The target is a flavodoxin-like domain-containing protein from Bacillales.

Target sequence: MKTAIVYHSAGGNTKALAEAIFSFLPEAKLFGIKDFDLSTISQYEGLLVGTYTWGDGDLPAKIVPLYEEIEVAQVPHLVTGVFGTGETNYNHFCGAVNRFRDMLFANTQLAVTLKIEQVYQDSDLYRIKKFTEIYKTKLTAQQNKFENKAIL

Starting nanobody (VHH), numbered sequentially along the chain: DVQLVESGGGLVNPGGSLRLSCAASGRTISDYPIGWFRQAPGKEREFVVAILGGVIIPDAVSLEGRFTISRDNAKNTVYLQINSLRPEDTAVYYCASAEYFDFDKGRAQRNMDYWGQGTLVTVSS

Predicted structure:
Amino acid sequence: MKTAIVYHSAGGNTKALAEAIFSFLPEAKLFGIKDFDLSTISQYEGLLVGTYTWGDGDLPAKIVPLYEEIEVAQVPHLVTGVFGTGETNYNHFCGAVNRFRDMLFANTQLAVTLKIEQVYQDSDLYRIKKFTEIYKTKLTAQQNKFENKAIL
Amino acid sequence: DVQLVESGGGLVNPGGSLRLSCAASGRTISDYPIGWFRQAPGKEREFVVAILGGVIIPDAVSLEGRFTISRDNAKNTVYLQINSLRPEDTAVYYCASAEYFDFDKGRAQRNMDYWGQGTLVTVSS
């Protein structure tokens, strides 16, 4: 099953989280946003998106093209997850993750979200592993529905 | 329409056991997060445990060992087995389901999309 992990990171925290996710999902292809060809989204069965939160909860500018491409790509069967890092402040923690989450829920088969304060810790590895397990469960379920329709 | 109907609550002695049931309609429980929350008098509602597919997500708060989630896919029903009941387990227990699972920092997931009416568990002292 074909999965892309695509992340945007400024200080390295989101990249480290993406790499940890990749360690539990080594069959995926890992991309920084600058290296990901947006025109290939429809070739994937699943997409995990990583972003940090900038300013007052806004999406970082470099991840916006991916956000916009998914909105218009007509990929209702794409299984998705979103992860990210942020600061623990009461009103804006991982706001970029939340904005991506809402878009992915409306346009794709969103399975799971994961929000980490700053850099992930060893105590977070359980949550990171569960994030990948939940994603894979949804991916398998979606593929079974697709294969059943193709047989009929 | 998704509906969740809990049953199995009641009055029990300390050290006793109960099995709560959540019968679901309008969705296949193996495809979505479904789980249990509880709300003791005067307390905020707290996450107990959830299941998605075969993946069990226990509460970060220490409820370990006494609470077991299971399901029967043929009956589209999720169960919560509560053993070694204590007075502090007295609460209304809610079944809930969501469109996706959200790992929020330091908080139980509170963004469930569908809720049952709840079933009261009272543990006498």
């Amino acid at each position: 099953m074909k999965t892309a992990i695509v992340y945007h990171s400024a200080g390295g925290n989101t990249k480290a989280l993406a790499e940890a996710i990749f360690s539990f999902l080594p069959e995926a292809k890992l991309f920084g946003i600058k290296d990901f060809d947006l025109s290939t989204i429809s070739q994937y069965e699943g997409l995990l998106v990583g972003t940090y939160t900038w300013g007052d909860g806004d999406l970082p500018a470099k991840i916006v093209p991916l956000y916009e491409e998914i909105e218009v790509a007509q990929v209702p069967h794409l299984v998705t997850g979103v992860f990210g890092t942020g600061e623990t402040n009461y009103n804006h923690f991982c706001g970029a993750v939340n904005r991506f989450r809402d878009m992915l829920f409306a346009n794709t088969q969103l399975a799971v979200t994961l929000k980490i304060e700053q850099v992930y810790q060893d105590s977070d590895l359980y949550r990171i592993k569960k994030f990948t397990e939940i994603y894979k469960t949804k991916l398998t379920a979606q593929q079974n529905k697709f294969e059943n329709k193709a047989i009929l | 329409d998704v509906q969740l109907v809990e049953s199995g609550g009641g009055l029990v002695n300390p050290g006793g056991s109960l099995r709560l049931s959540c019968a679901a309609s309008g969705r296949t429980i193996s495809d979505y997060p479904i789980g249990w929350f509880r709300q003791a008098p005067g307390k905020e509602r707290e996450f107990v445990v959830a299941i998605l597919g075969g993946v069990i997500i226990p509460d970060a708060v220490s409820l370990e060992g006494r609470f077991t989630i299971s399901r029967d896919n043929a009956k589209n029903t999720v169960y919560l087995q509560i053993n070694s009941l204590r007075p502090e387990d007295t609460a209304v227990y809610y079944c809930a389901s969501a469109e996706y699972f959200d790992f929020d920092k330091g908080r139980a997931q509170r963004n469930m999309d569908y809720w049952g009416q709840g079933t009261l568990v009272t543990v006498s002292s």

All structures here are computed rather than measured, and each change in binding reflects how a prediction model scores that variant's interface.

## Variant 1: Tyr100 to Val

Changing Tyr100 to Val in the binder's CDR3 sharply decreases predicted affinity. In the starting design, the tyrosine hydrogen-bonds to target Arg101 and lies against Arg101, Phe105, Leu110, Ala111 and Thr113. The variant cannot be placed reliably on the target, but valine is probably too short to cover that patch. The starting design remains the current lead.

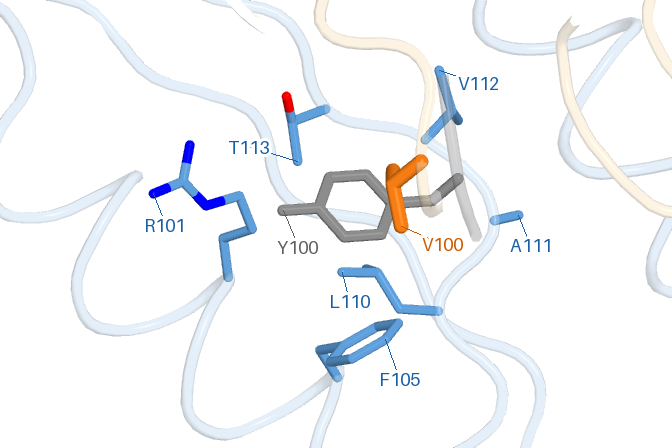
Tyr100 to Val beside target Arg101, Phe105 and Leu110 through Thr113, with the old side chain gray, the new one orange and target residues blue. Each close-up shows one of several predicted models, with close polar atoms joined by dashes; the text follows the consensus of the predictions, so the two can differ.

## Variant 2: Glu99 to Arg

The neighboring CDR3 substitution, Glu99 to Arg, underperforms in silico. Glutamate rests against target Phe105, and the arginine version yields no dependable structure. A longer side chain of opposite charge may fit poorly here, although that contact alone does not explain a preference for glutamate.

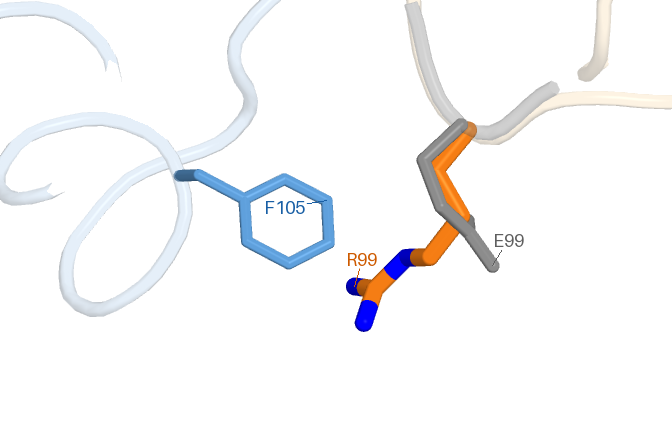
Binder Glu99 to Arg, shown with target Phe105.

## Variant 3: Asp31 to Glu and Glu99 to Ile

Pairing Asp31 to Glu in CDR1 with Glu99 to Ile in CDR3 is strongly disfavored by the calculation. In the current lead, Asp31 forms a salt bridge with target Lys145, while Glu99 meets target Phe105. Lengthening the first acid could upset the bridge, and replacing the second with a branched hydrocarbon could disturb CDR3. The modelled complex is too uncertain to show either effect, and neither substitution can be singled out.

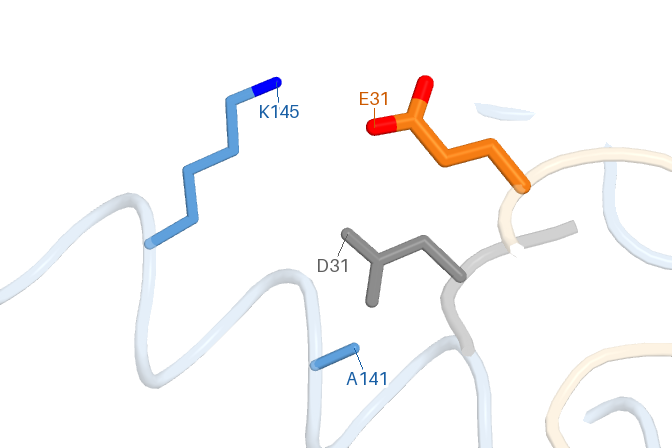
Binder Asp31 to Glu near target Ala141 and Lys145.

## Variant 4: Glu99 to Leu and Asp104 to Gln

With Glu99 to Leu and Asp104 to Gln, predicted affinity is much lower. CDR3 gives up the acid beside target Phe105 and another that only grazes target Phe93, Lys115 and Arg127. Leucine might seem a natural partner for phenylalanine, yet no convincing binding arrangement emerges. Losing negative charge near basic target residues is a possible cause, but the two substitutions cannot be separated.

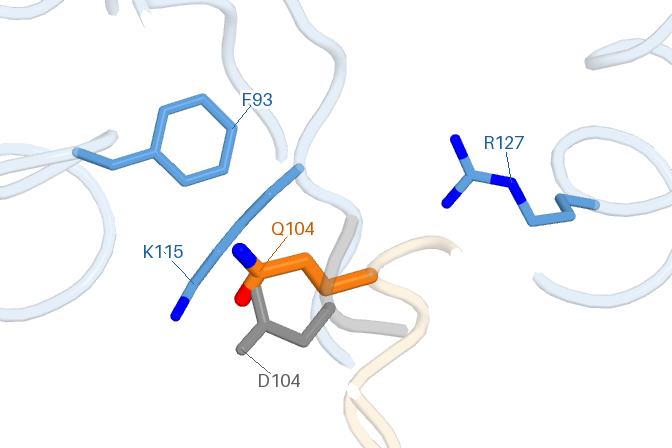
Binder Asp104 to Gln with target Phe93, Lys115 and Arg127.

## Variant 5: Val55 to Ile

In CDR2, Val55 to Ile is inferior to the current lead by the score. Valine sits against Glu133 and Ile134 on a target helix, whereas isoleucine keeps only the Glu133 contact. The extra carbon may keep the side chain from settling against Ile134, its more hydrophobic partner. Binder Lys105 also loses its salt bridge to target Glu117, though that may be incidental.

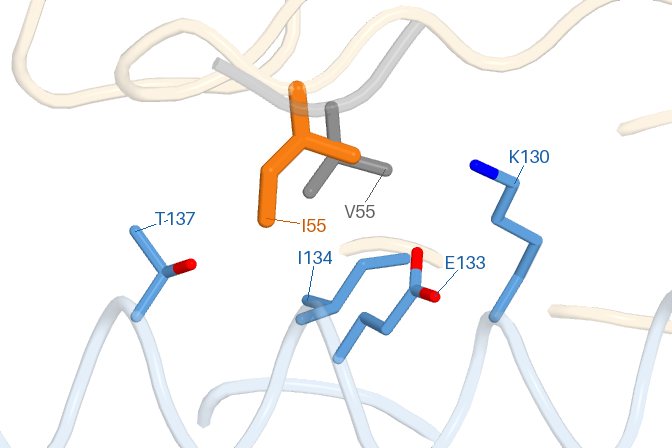
Binder Val55 to Ile alongside target Lys130, Glu133, Ile134 and Thr137.

## Variant 6: Phe101 to Tyr and Lys105 to Pro

Combining Phe101 to Tyr with Lys105 to Pro in CDR3 decreases predicted affinity. Phe101 pairs its backbone with target Ala111 and Thr113 and leans on Ile134. Lys105 contacts target Thr88 and Phe93 and forms the salt bridge to Glu117.

The variant's placement is unresolved. Tyrosine adds a polar hydroxyl near a hydrophobic contact, while proline removes a charge and restricts the backbone, so either could be responsible.

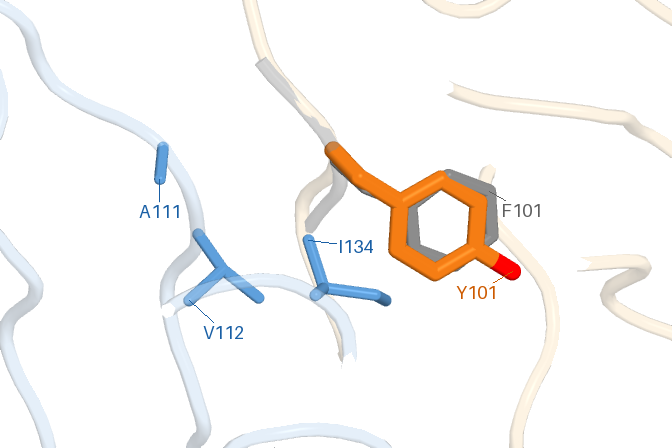
Binder Phe101 to Tyr with target Ala111, Val112 and Ile134.

## Variant 7: Gly53 to Glu

The calculation disfavors Gly53 to Glu in CDR2. The glycine only brushes target Thr137, and there is no trustworthy picture of where glutamate would go. So light a contact explains little. The loop may need glycine's small size or its unusual backbone freedom.

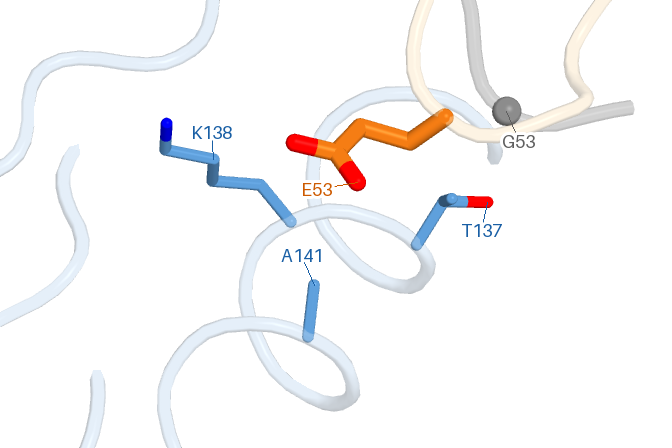
Binder Gly53 to Glu near target Thr137, Lys138 and Ala141.

## Variant 8: Asp104 to Ser and Lys105 to Met

Asp104 to Ser together with Lys105 to Met leaves predicted affinity essentially unchanged. In CDR3, serine settles against target Lys115, which the aspartate only skimmed. Methionine keeps the contact with target Phe93 but gives up Thr88 and the Glu117 salt bridge. Either that bridge contributes little, as is common for exposed ion pairs, or the two changes offset each other. Neither is carried forward.

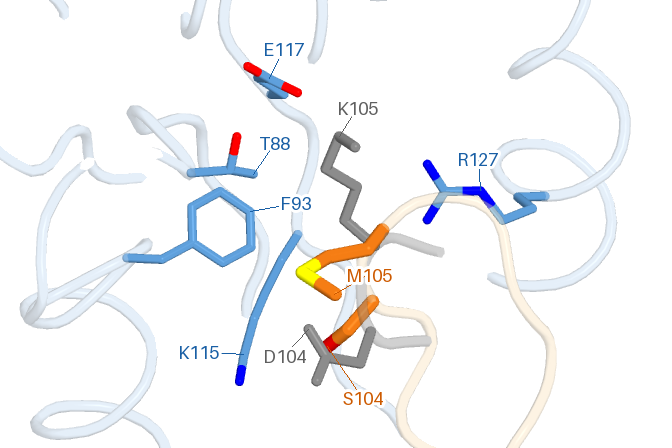
Binder Asp104 to Ser and Lys105 to Met among target Thr88, Phe93, Lys115, Glu117 and Arg127.

## Variant 9: Phe101 to His

On its own, Phe101 to His underperforms in silico by a wide margin. Histidine could in principle make the same backbone hydrogen bonds to target Ala111 and Thr113, but the model finds no settled position for this binder. A smaller, more polar ring is probably a poor partner for target Ile134. That reading also fits the earlier variant containing tyrosine here.

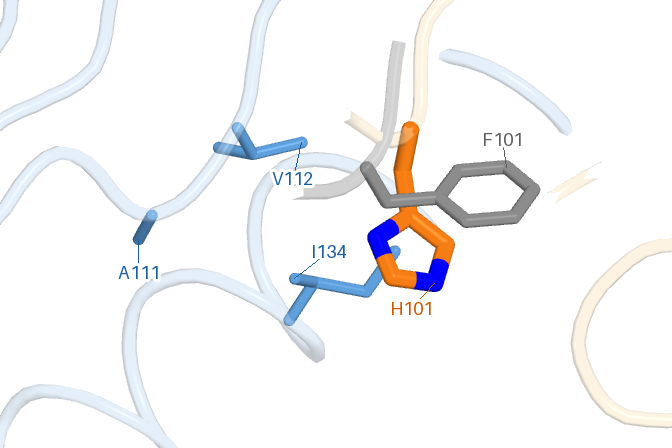
Binder Phe101 to His beside target Ala111, Val112 and Ile134.

## Variant 10: Pro58 to Asp

Changing Pro58 to Asp in CDR2 sharply increases predicted affinity. Proline simply rests on target Tyr126, whereas aspartate engages it through a backbone hydrogen bond. Removing the proline ring frees a backbone NH and relaxes the chain, which may allow that bond, so the gain need not come from the new charge.

Binder Lys105 loses both its packing and its salt bridge with target Glu117, again suggesting that this pairing is dispensable. This variant becomes the current lead.

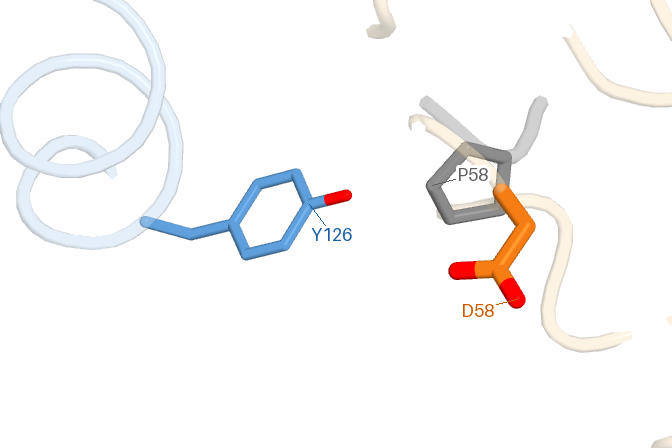
Binder Pro58 to Asp, shown with target Tyr126.

## Variant 11: Leu52 to Tyr and Gly106 to Lys

Adding Leu52 to Tyr in CDR2 and Gly106 to Lys in CDR3 gives a variant that outperforms the current lead in silico. Leucine contacts target Ile134, while tyrosine extends along the helix to Thr137 and Lys138 as well. A broad ring with a polar tip plausibly suits that mixed surface. At position 106, glycine's backbone hydrogen bond to target Arg127 gives way to glancing contacts with Glu117 and Arg127.

Other CDR3 contacts shift too. Binder Phe103 gains a backbone hydrogen bond to target Arg127 and loses one to Lys115. Binder Asp104 takes over from Asp102 in hydrogen-bonding to target Thr113 and also bonds to the backbone of target Leu114, while binder Lys105 leaves target Phe93. The credit cannot be assigned to either substitution alone, and both join Asp58 in the current lead.

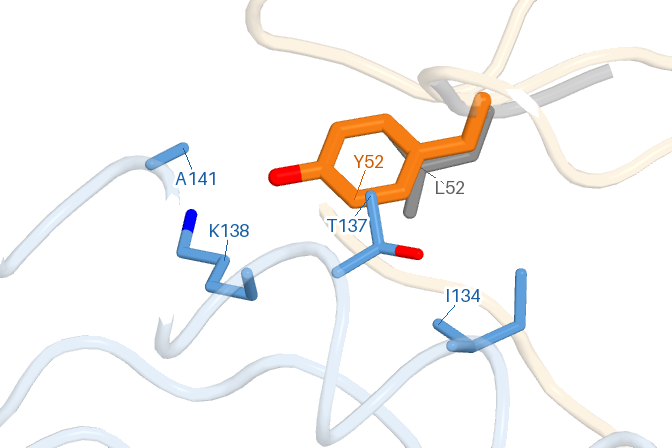
Binder Leu52 to Tyr alongside target Ile134, Thr137, Lys138 and Ala141.

## Variant 12: Tyr100 to Val and Arg107 to Asn

The CDR3 pair Tyr100 to Val and Arg107 to Asn is far inferior by the score. Tyr100 still covers the target patch around Arg101, Phe105 and Leu110, whereas Arg107 has no persistent partner on the target. No reliable complex is predicted for the variant. Losing the tyrosine is the likelier cause, since that substitution was very costly alone, but an effect from position 107 cannot be excluded.

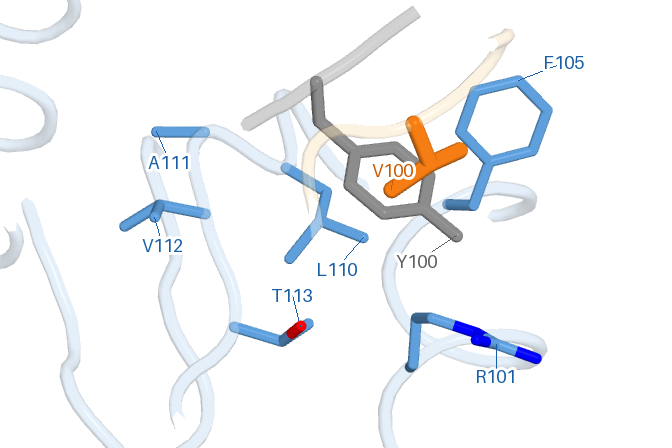
Binder Tyr100 to Val with target Arg101, Phe105 and Leu110 through Thr113.

## Variant 13: Phe103 to His

Predicted affinity decreases steeply with Phe103 to His. This CDR3 phenylalanine lies between a target strand (Val112, Leu114) and helix (Arg127, Lys130, Phe131, Ile134), with its backbone hydrogen-bonded to target Thr113 and Arg127. The histidine's contacts cannot be established, but a polar ring probably gains too little in this largely hydrophobic pocket to make up for leaving water.

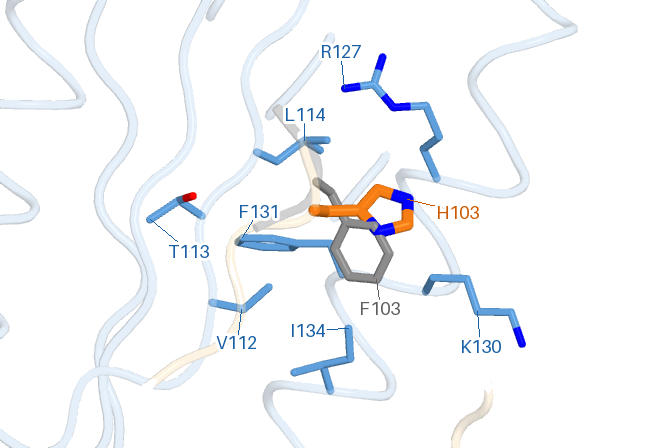
Binder Phe103 to His among target Val112, Thr113, Leu114, Arg127, Lys130, Phe131 and Ile134.

## Variant 14: Asp102 to Tyr

Asp102 to Tyr, between the two CDR3 phenylalanines, is heavily disfavored by the calculation. In the current lead the aspartate makes only marginal contact with target Thr113, and the variant has no well-defined placement, so the contacts do not explain the size of the drop. A bulky ring might crowd the target strand or distort the loop that positions its neighbors.

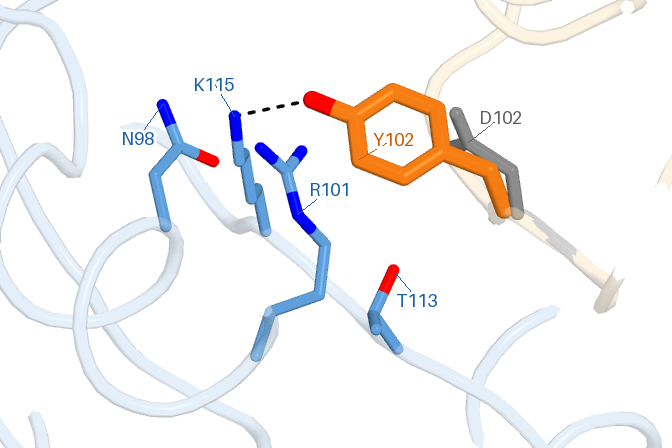
Binder Asp102 to Tyr near target Asn98, Arg101, Thr113 and Lys115.

## Variant 15: Thr28 to Ser

In CDR1, Thr28 to Ser is about level with the current lead by the score. Neither residue makes lasting contact with the target, so removing a methyl group here probably leaves the interface undisturbed. The current lead keeps threonine.

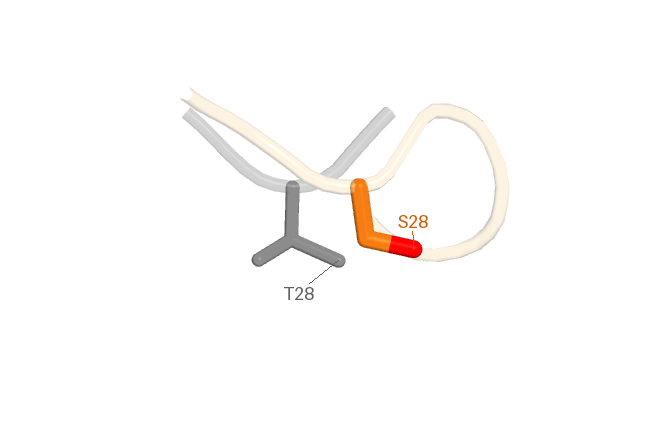
Binder Thr28 to Ser, with no target residue close enough to be drawn.

## Variant 16: Ile57 to Ala

With Ile57 to Ala in CDR2, predicted affinity is far lower. Isoleucine lies against target Lys130, whose long hydrocarbon stem can serve as a hydrophobic surface. Alanine loses that contact and only just reaches target Tyr126.

Elsewhere, binder Asp104 loses its hydrogen bonds to target Thr113 and Leu114. New ones form from binder Asp58 to target Tyr126 and from binder Asp102 to target Thr113, but they apparently cannot make up for what is lost.

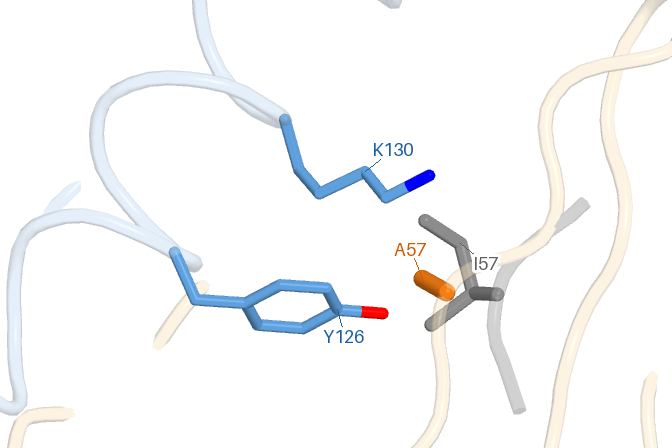
Binder Ile57 to Ala beside target Tyr126 and Lys130.

## Variant 17: Phe103 to Tyr

Phe103 to Tyr in CDR3 greatly underperforms in silico. Tyrosine retains the backbone hydrogen bonds to target Thr113 and Arg127 and still touches Arg127 and Lys130, but it loses Val112, Leu114, Phe131 and Ile134. The hydroxyl seems to keep the ring out of the pocket's hydrophobic part, consistent with the result for histidine.

In CDR2, Val55 also parts from target Ile134, and Ile57 from target Lys130. The hydrogen bond to target Thr113 passes from binder Asp104 to Asp102, and binder Asp58 gains one to target Tyr126. The current lead keeps phenylalanine.

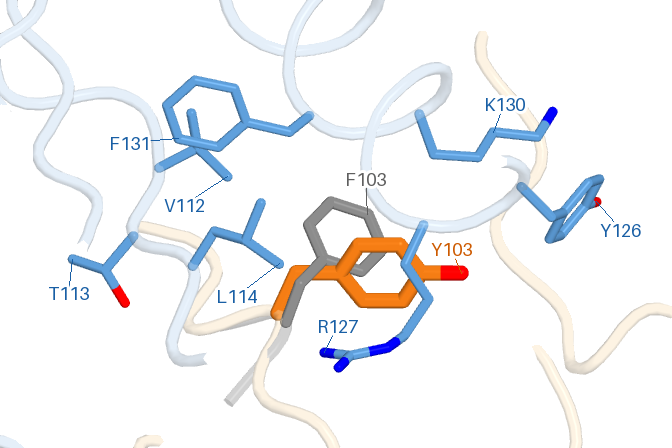
Binder Phe103 to Tyr among target Val112, Thr113, Leu114, Tyr126, Arg127, Lys130 and Phe131.

## What this target wants from a binder

The best design overall is variant 11, carrying Leu52 to Tyr, Pro58 to Asp and Gly106 to Lys. Its predicted affinity is much higher than the starting design's, though confidence in its modelled interface is only moderate.

Final sequence: DVQLVESGGGLVNPGGSLRLSCAASGRTISDYPIGWFRQAPGKEREFVVAIYGGVIIDDAVSLEGRFTISRDNAKNTVYLQINSLRPEDTAVYYCASAEYFDFDKKRAQRNMDYWGQGTLVTVSS

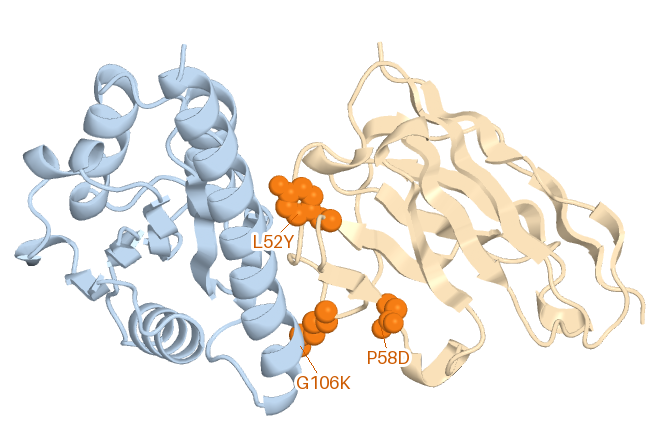
The whole final complex, with the target pale blue, the binder pale orange and the side chains that differ from the start as orange spheres.

The predictions favor an aromatic CDR3 whose backbone pairs with the target at Ala111 and Thr113. Binder position 100 does best with a large ring covering the patch around target Phe105. Positions 101 and 103 favor nonpolar phenylalanine, the first against target Ile134 and the second in the pocket between strand and helix. Beside them, binder Asp104 hydrogen-bonds to the target strand and forms a salt bridge with its Lys115.

Along the target helix, the predictions favor a close-fitting CDR2, with valine at 55, isoleucine at 57 and a backbone hydrogen bond from binder Ile56 to target Lys130. Aspartate in place of proline at 58 is the only gain traced to a single substitution. Tyr52 and Lys106 are supported as a pair.

The calculations argue against shrinking binder Tyr100 or Ile57, making either phenylalanine more polar, or putting the larger residues tried here in place of Gly53, Val55 or Asp102. Every variant that replaces Glu99 also fares worse, although only arginine is tested alone. Binder Thr28 appears more tolerant, as does Lys105, whose salt bridge to target Glu117 is absent from the best design.